# Designing a minibinder against a Clostridium YopX family protein

The target is a YopX family protein from Clostridium, or possibly one domain of it.

Target sequence: MKAKDFTLKVVNEIEDNNFEILNFKPYMSYESFIGCILGGAEILRPTGITDVGGDMIYENYIIEVEELIGDKRKYKCIVQYNDSKARFEAKEIRKDMKYIHVFEILNSLCKLKIIGNIYQNPKLLK

Starting binder sequence: GLESVRERIRRLIRERRGNIAELERLLRVVDEFIAAGSPYAADLEEFVDGILRRTEEAADAAAN

Predicted starting complex, target first:
Amino acid sequence: MKAKDFTLKVVNEIEDNNFEILNFKPYMSYESFIGCILGGAEILRPTGITDVGGDMIYENYIIEVEELIGDKRKYKCIVQYNDSKARFEAKEIRKDMKYIHVFEILNSLCKLKIIGNIYQNPKLLK
Amino acid sequence: GLESVRERIRRLIRERRGNIAELERLLRVVDEFIAAGSPYAADLEEFVDGILRRTEEAADAAAN
């Protein structure tokens, strides 16, 4: 990944429970970026994987997964980074149980579509 | 392991049990993970086992 193609996603809380996601690129002013970091803003890690529309999937995004084989199950997941295993995972959103998938496997066998993120689209988590 | 899942997919193709194009795609992914020595082989095995089990259950239900 070239530095010019690297975009940091910074979660900025404007008001209580009102979030914006800021895009910072390496060639932009670091004064604004450092101000966000010193204010405690969360930085979202890119997975390196794009969805069907060509958009990069980031940590804490909500994606729709459609399995390409078999009964073609379709479900919503939260994209998470597992620090202890050093990998991205996708956690299914279900009322009665939680399933966690290795993100790389989903990318190999499923169609992925970004439908939101946990900050701006909390209603997708219910 | 993944080698046993690979053989199960090959058997399903030989027996024409399921969508052949989809099974061939699944086989390619399994082969790629084996060739790469992927650290996610066990996770892929579990994911694929789920797909194959649901596929076989649907086929058995249709036969009844």

Every structure and effect described here is a computed prediction, with no experimental confirmation.

## Helix 3 and the loop before it

What R54I produces in the starting design is much weaker predicted binding. The binder's R54, on helix 3, forms salt bridges with the target's E67 and D71, despite lying near the target's positively charged R73. Isoleucine can make neither bridge, which probably explains the loss, although the variant cannot be placed reliably on the target. The starting design remains the current lead.

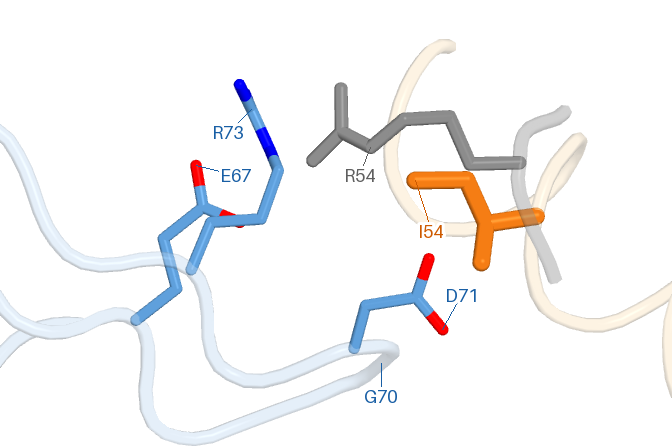
R54I beside the target's E67, D71 and R73, with the old side chain in gray, the new one in orange and target residues in blue. Each close-up shows one of several predicted models, with close polar atoms joined by dashes; the description keeps to bonds found in a majority of the models.

The F47M/I51M variant is thought to leave the binder less able to bind. On helix 3, F47 rests against the target's E67, H101, I105, L106, L109 and C110, whereas M47 keeps only I105, L106 and L109. M51 reaches beyond the target's I69 to E67 and L109. A flexible methionine may fill the site at 47 less well than a broad ring, but either mutation could be responsible.

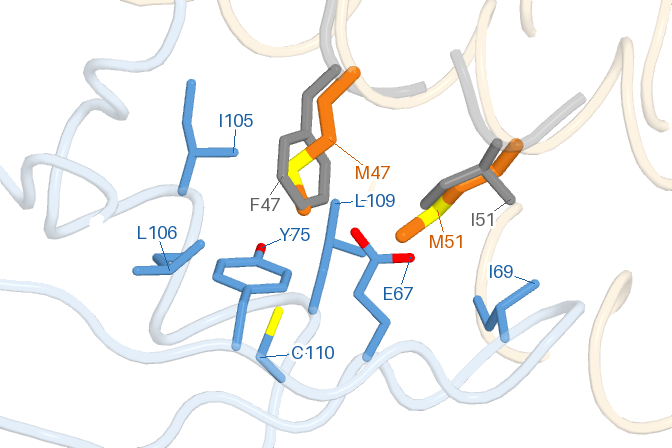
F47M/I51M among the target's E67, I69, I105, L106, L109 and C110.

Introduced into the current lead, Y40F produces a predicted loss in binding. The binder's Y40 sits in the loop before helix 3, against the target's R87, V102 and E104. Phenylalanine keeps the last two but loses R87. Since only a hydroxyl is removed, this partly charged patch seems to prefer a ring with a polar tip.

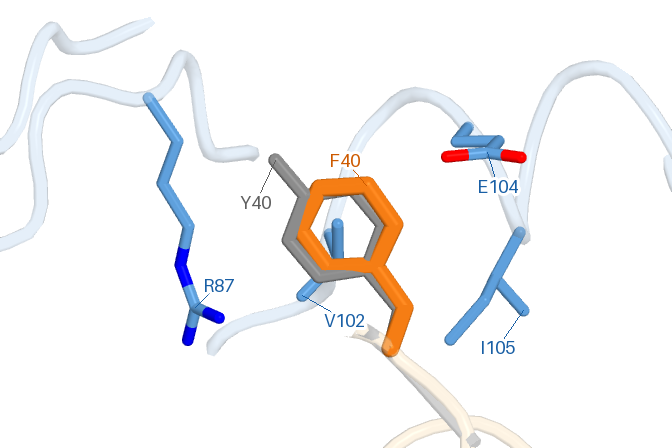
Y40F with the target's R87, V102 and E104.

Once L44T/I51M is introduced, the design is expected to be a weaker binder. L44, on helix 3, lies against the target's I105, which the smaller, more polar threonine only grazes. M51 keeps the target's I69 and adds E67, while the binder's Y40 trades the target's R87 for I105. Thinner hydrophobic packing at 44 is a plausible cause, though I51M may contribute.

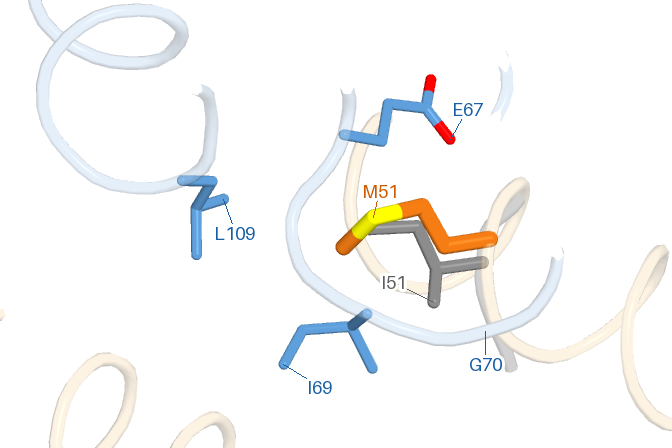
I51M near the target's E67, I69 and L109.

With Y40Q/D43V, the modelled result is weaker binding. Q40 hydrogen-bonds to the target's R87 and still meets V102 and E104. D43, on helix 3, forms a salt bridge with that same arginine, and valine gives this up while keeping the target's V102 and adding I105. The binder's F47 also loses the target's E67 and I105. The new contacts apparently do not repay these losses, but the two mutations cannot be judged separately.

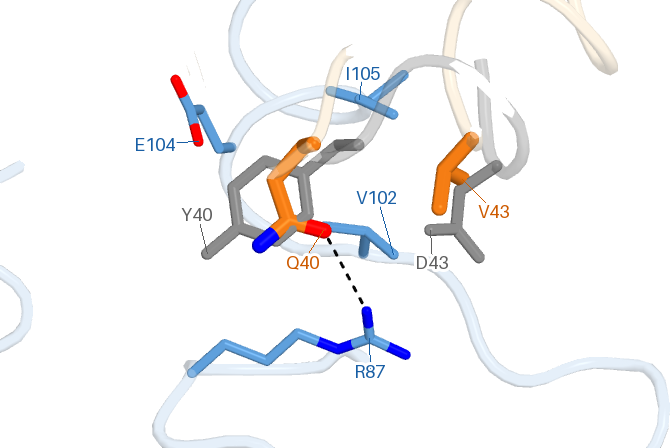
Y40Q/D43V facing the target's R87, V102, E104 and I105.

## Where helices 2 and 3 meet the target side by side

The V29D variant is predicted to bind less well. V29, on helix 2, touches the target's L109. Aspartate still does so, but the binder's nearby L26 loses its own contact with that leucine. A carboxylate pressed against a hydrocarbon side chain gives up water without gaining a charged partner, a likely reason for the loss.

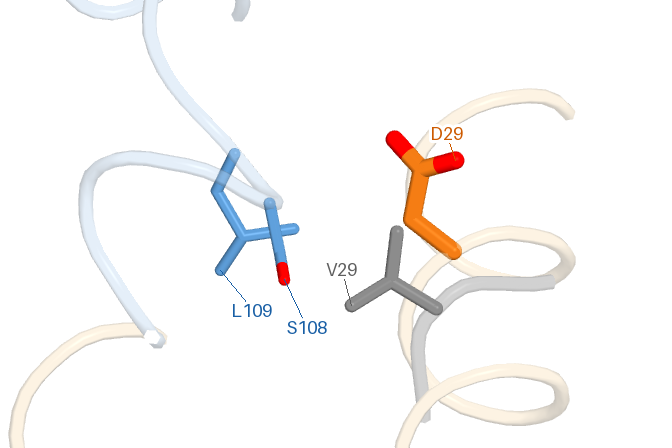
V29D next to the target's S108 and L109.

In the current lead, L44A/I51V brings a computed drop in binding. Both helix 3 side chains shrink yet keep their target partners, I105 for A44 and I69 for V51. Elsewhere, the binder's L26 loses the target's L109, and Y40 loses R87. Smaller side chains may touch the same residues while burying less surface, though the share of each mutation is unknown.

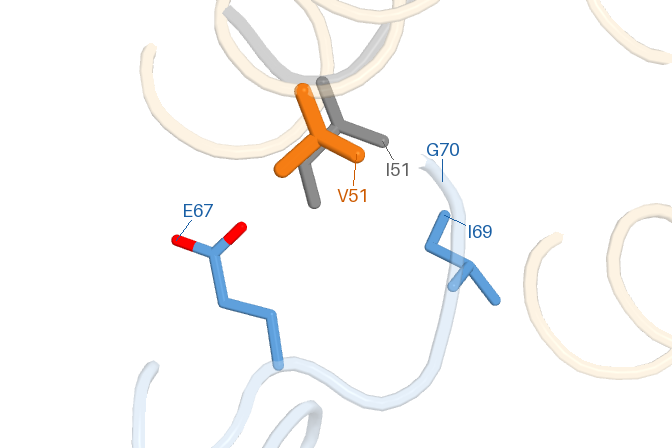
I51V with the target's E67, I69 and G70.

Once F33W/V48T is in place, the design becomes a weaker binder by prediction. F33, on helix 2, rests on the target's I105, and tryptophan extends this to E104. On helix 3, V48 and T48 alike only brush the target's L109. The contacts do not explain the loss, nor show which mutation causes it.

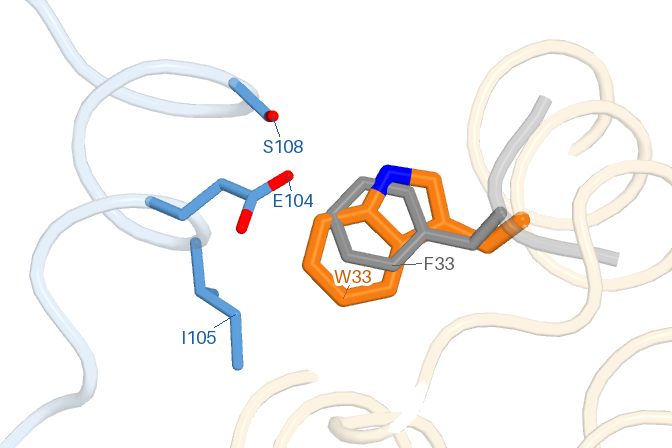
F33W alongside the target's E104, I105 and S108.

What R54K produces is weaker predicted binding. Lysine keeps the positive charge, but the variant has no dependable bound arrangement, so its contacts are unknown. Arginine's longer reach and broad guanidinium group may be what allow it to engage the target's E67 and D71 together. Charge alone appears insufficient.

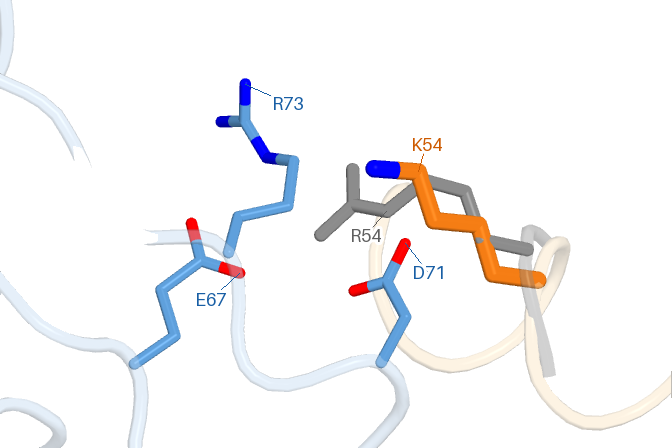
R54K, overlaid on the current lead's pose, near the target's E67, D71 and R73.

The I51A variant is expected to be less able to bind the target. Alanine still touches the target's I69, as isoleucine does, so the partners alone do not account for the result. With no second mutation involved, the simplest inference is that a methyl group covers too little of this hydrophobic surface.

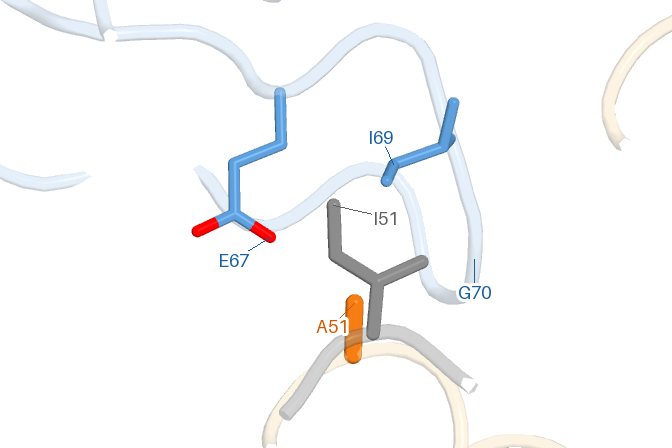
I51A beside the target's E67, I69 and G70.

Introduced into the current lead, R25V/L44M produces a modelled loss in binding. On helix 2, R25 and V25 both lie against the target's I69. M44 keeps the target's I105 and adds L109, while the binder's Y40 loses the target's R87. That loss accompanies every variant that changes L44, hinting that the leucine helps position the loop, although each of those variants carries a second mutation.

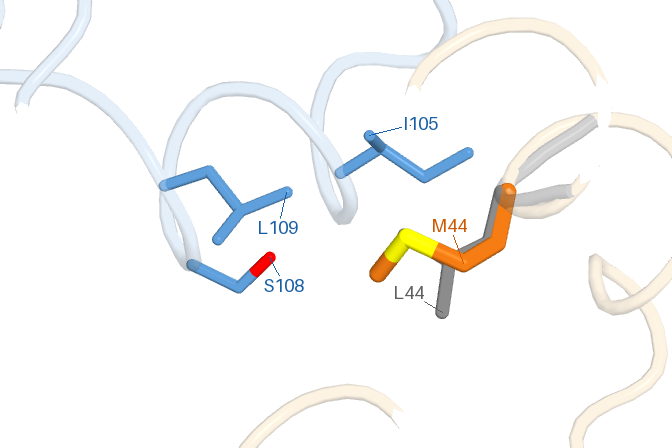
L44M with the target's I105, S108 and L109.

## Around the rim of the interface

Once R25W/D43E is introduced, the design is predicted to be a tighter binder. Where R25 meets only the target's I69, tryptophan spreads across L68, I69 and L109, a hydrophobic surface well suited to a large ring. E43 preserves aspartate's salt bridge with the target's R87 and its contact with V102. The new contacts belong to W25, but neither mutation is tested alone, so the credit goes to the pair. This variant becomes the current lead.

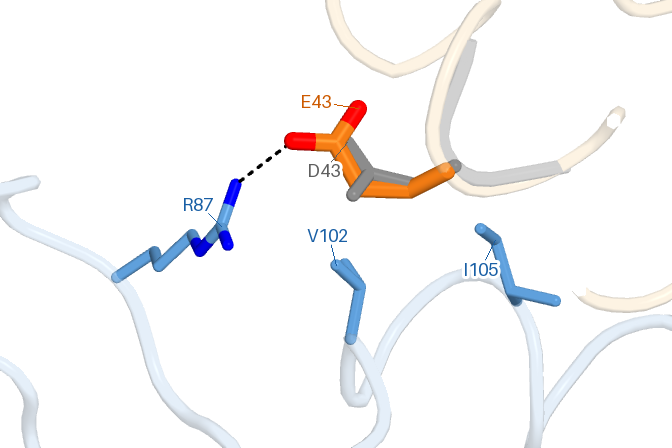
D43E facing the target's R87, V102 and I105.

What R54Y produces in this new background is far weaker computed binding. Tyrosine is long and has a polar tip, but it lacks the charge for R54's salt bridges with the target's E67 and D71. As with isoleucine and lysine, no trustworthy placement emerges. Both uncharged replacements fare much worse than their parent designs, suggesting that the charge matters as well as the shape.

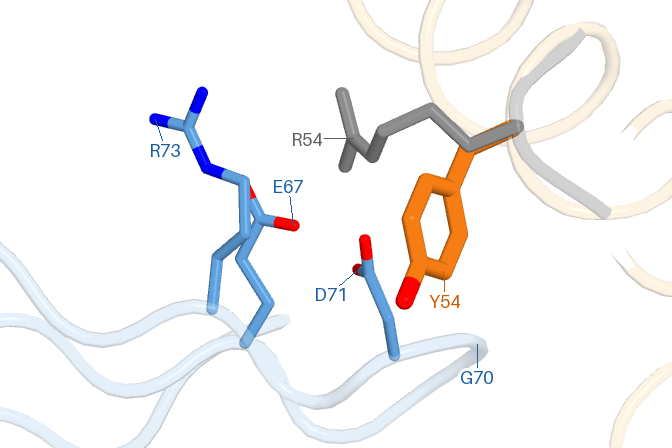
R54Y, overlaid on the current lead's pose, near the target's E67, D71 and R73.

The A35E variant is thought to leave the binder about as able to bind as before. Position 35 lies on helix 2, and neither alanine nor glutamate makes a lasting contact with the target. The added charge presumably finds nothing there to attract or repel. The mutation is not carried forward.

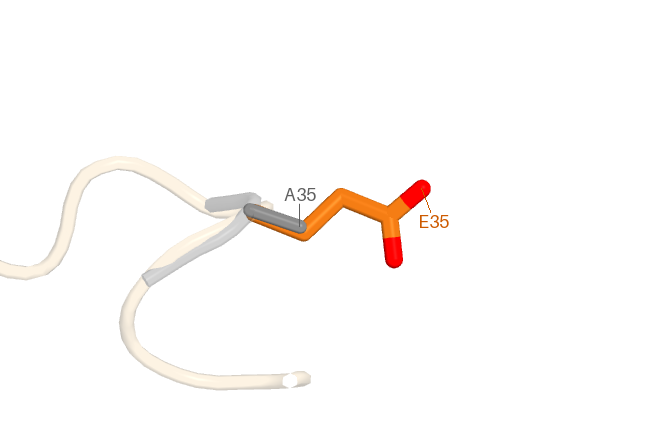
A35E, with no target residue close enough to be drawn.

Introduced into the current lead, F33Y produces a predicted gain in binding. In this background, the binder's F33 rests on the target's I105 and S108. Tyrosine keeps both contacts and adds a hydrogen bond to S108. The likely benefit is a polar interaction gained with no sacrifice of ring packing. F33Y joins R25W/D43E in the current lead.

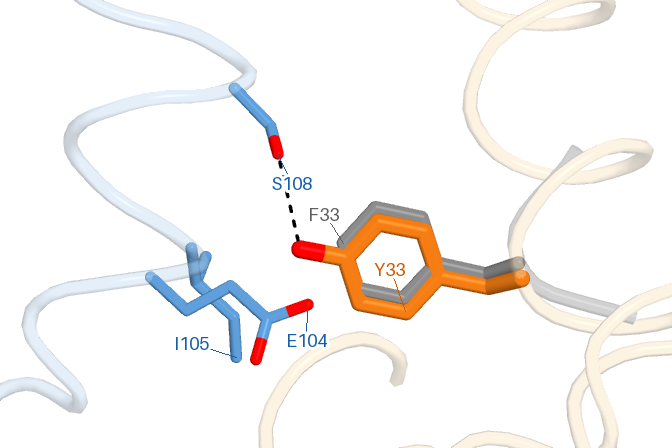
F33Y alongside the target's E104, I105 and S108.

Once T55I is added, the design is expected to be a tighter binder. T55, on helix 3, scarcely reaches the target's G70, whereas isoleucine settles against both I69 and G70. Exchanging a small polar side chain for a larger hydrophobic one probably extends the cover that the binder's W25, L26 and I51 already give this target loop. The mutation is kept.

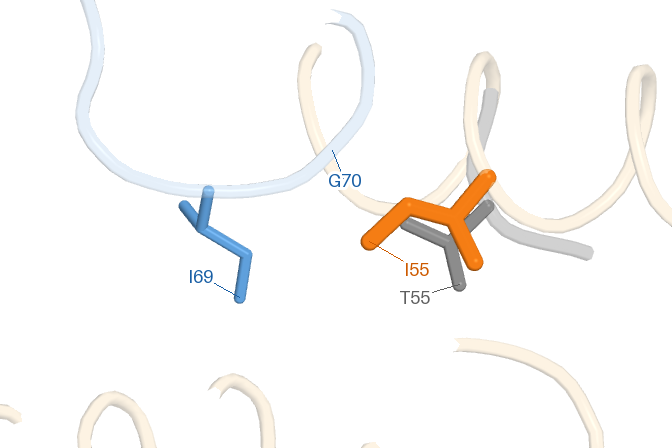
T55I with the target's I69 and G70.

## The interface as a whole

The best design carries R25W/F33Y/D43E/T55I. It is predicted to bind far better than the starting design, and its interface is modelled with confidence.

Final binder sequence: GLESVRERIRRLIRERRGNIAELEWLLRVVDEYIAAGSPYAAELEEFVDGILRRIEEAADAAAN

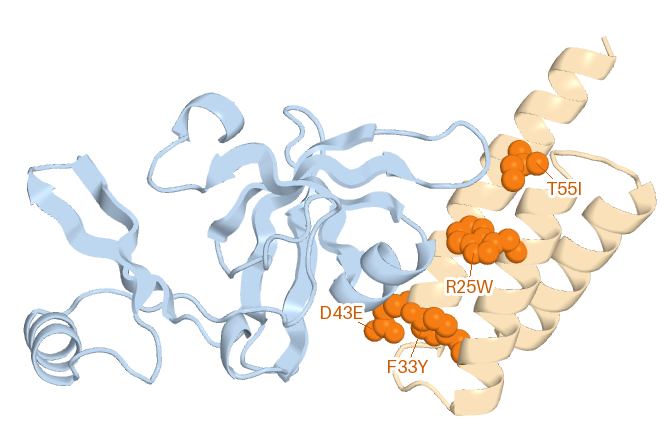
The final complex, with the target in pale blue, the binder in pale orange and the side chains that differ from the start as orange spheres.

The predictions favor broad hydrophobic cover of the target's I69, I105 and L109. The binder's F47 provides a central aromatic ring, flanked by L44 and I51, while L26 and V29 meet the target's L109 from helix 2. Isoleucine at binder position 55 extends the cover over the target's I69, as does tryptophan at 25, whose benefit is seen only together with E43.

Around this core, they favor polar groups matched to particular partners. Binder position 54 calls for arginine, bridging the target's E67 and D71. Tyrosine suits position 33, where it hydrogen-bonds to the target's S108, and position 40, where it reaches the target's R87. The best design also keeps an acidic residue at 43 opposite that arginine. Its E22, never varied, pairs with the target's K72 and the backbone of G70.

The predictions argue against replacing R54, even with lysine, against removing the hydroxyl of Y40, against aspartate at 29 and against shrinking I51 to alanine. Changes to L44 and F47 also look unfavorable, though they are seen only in combination with other mutations. Position 35, which has no steady partner on the target, appears to offer little.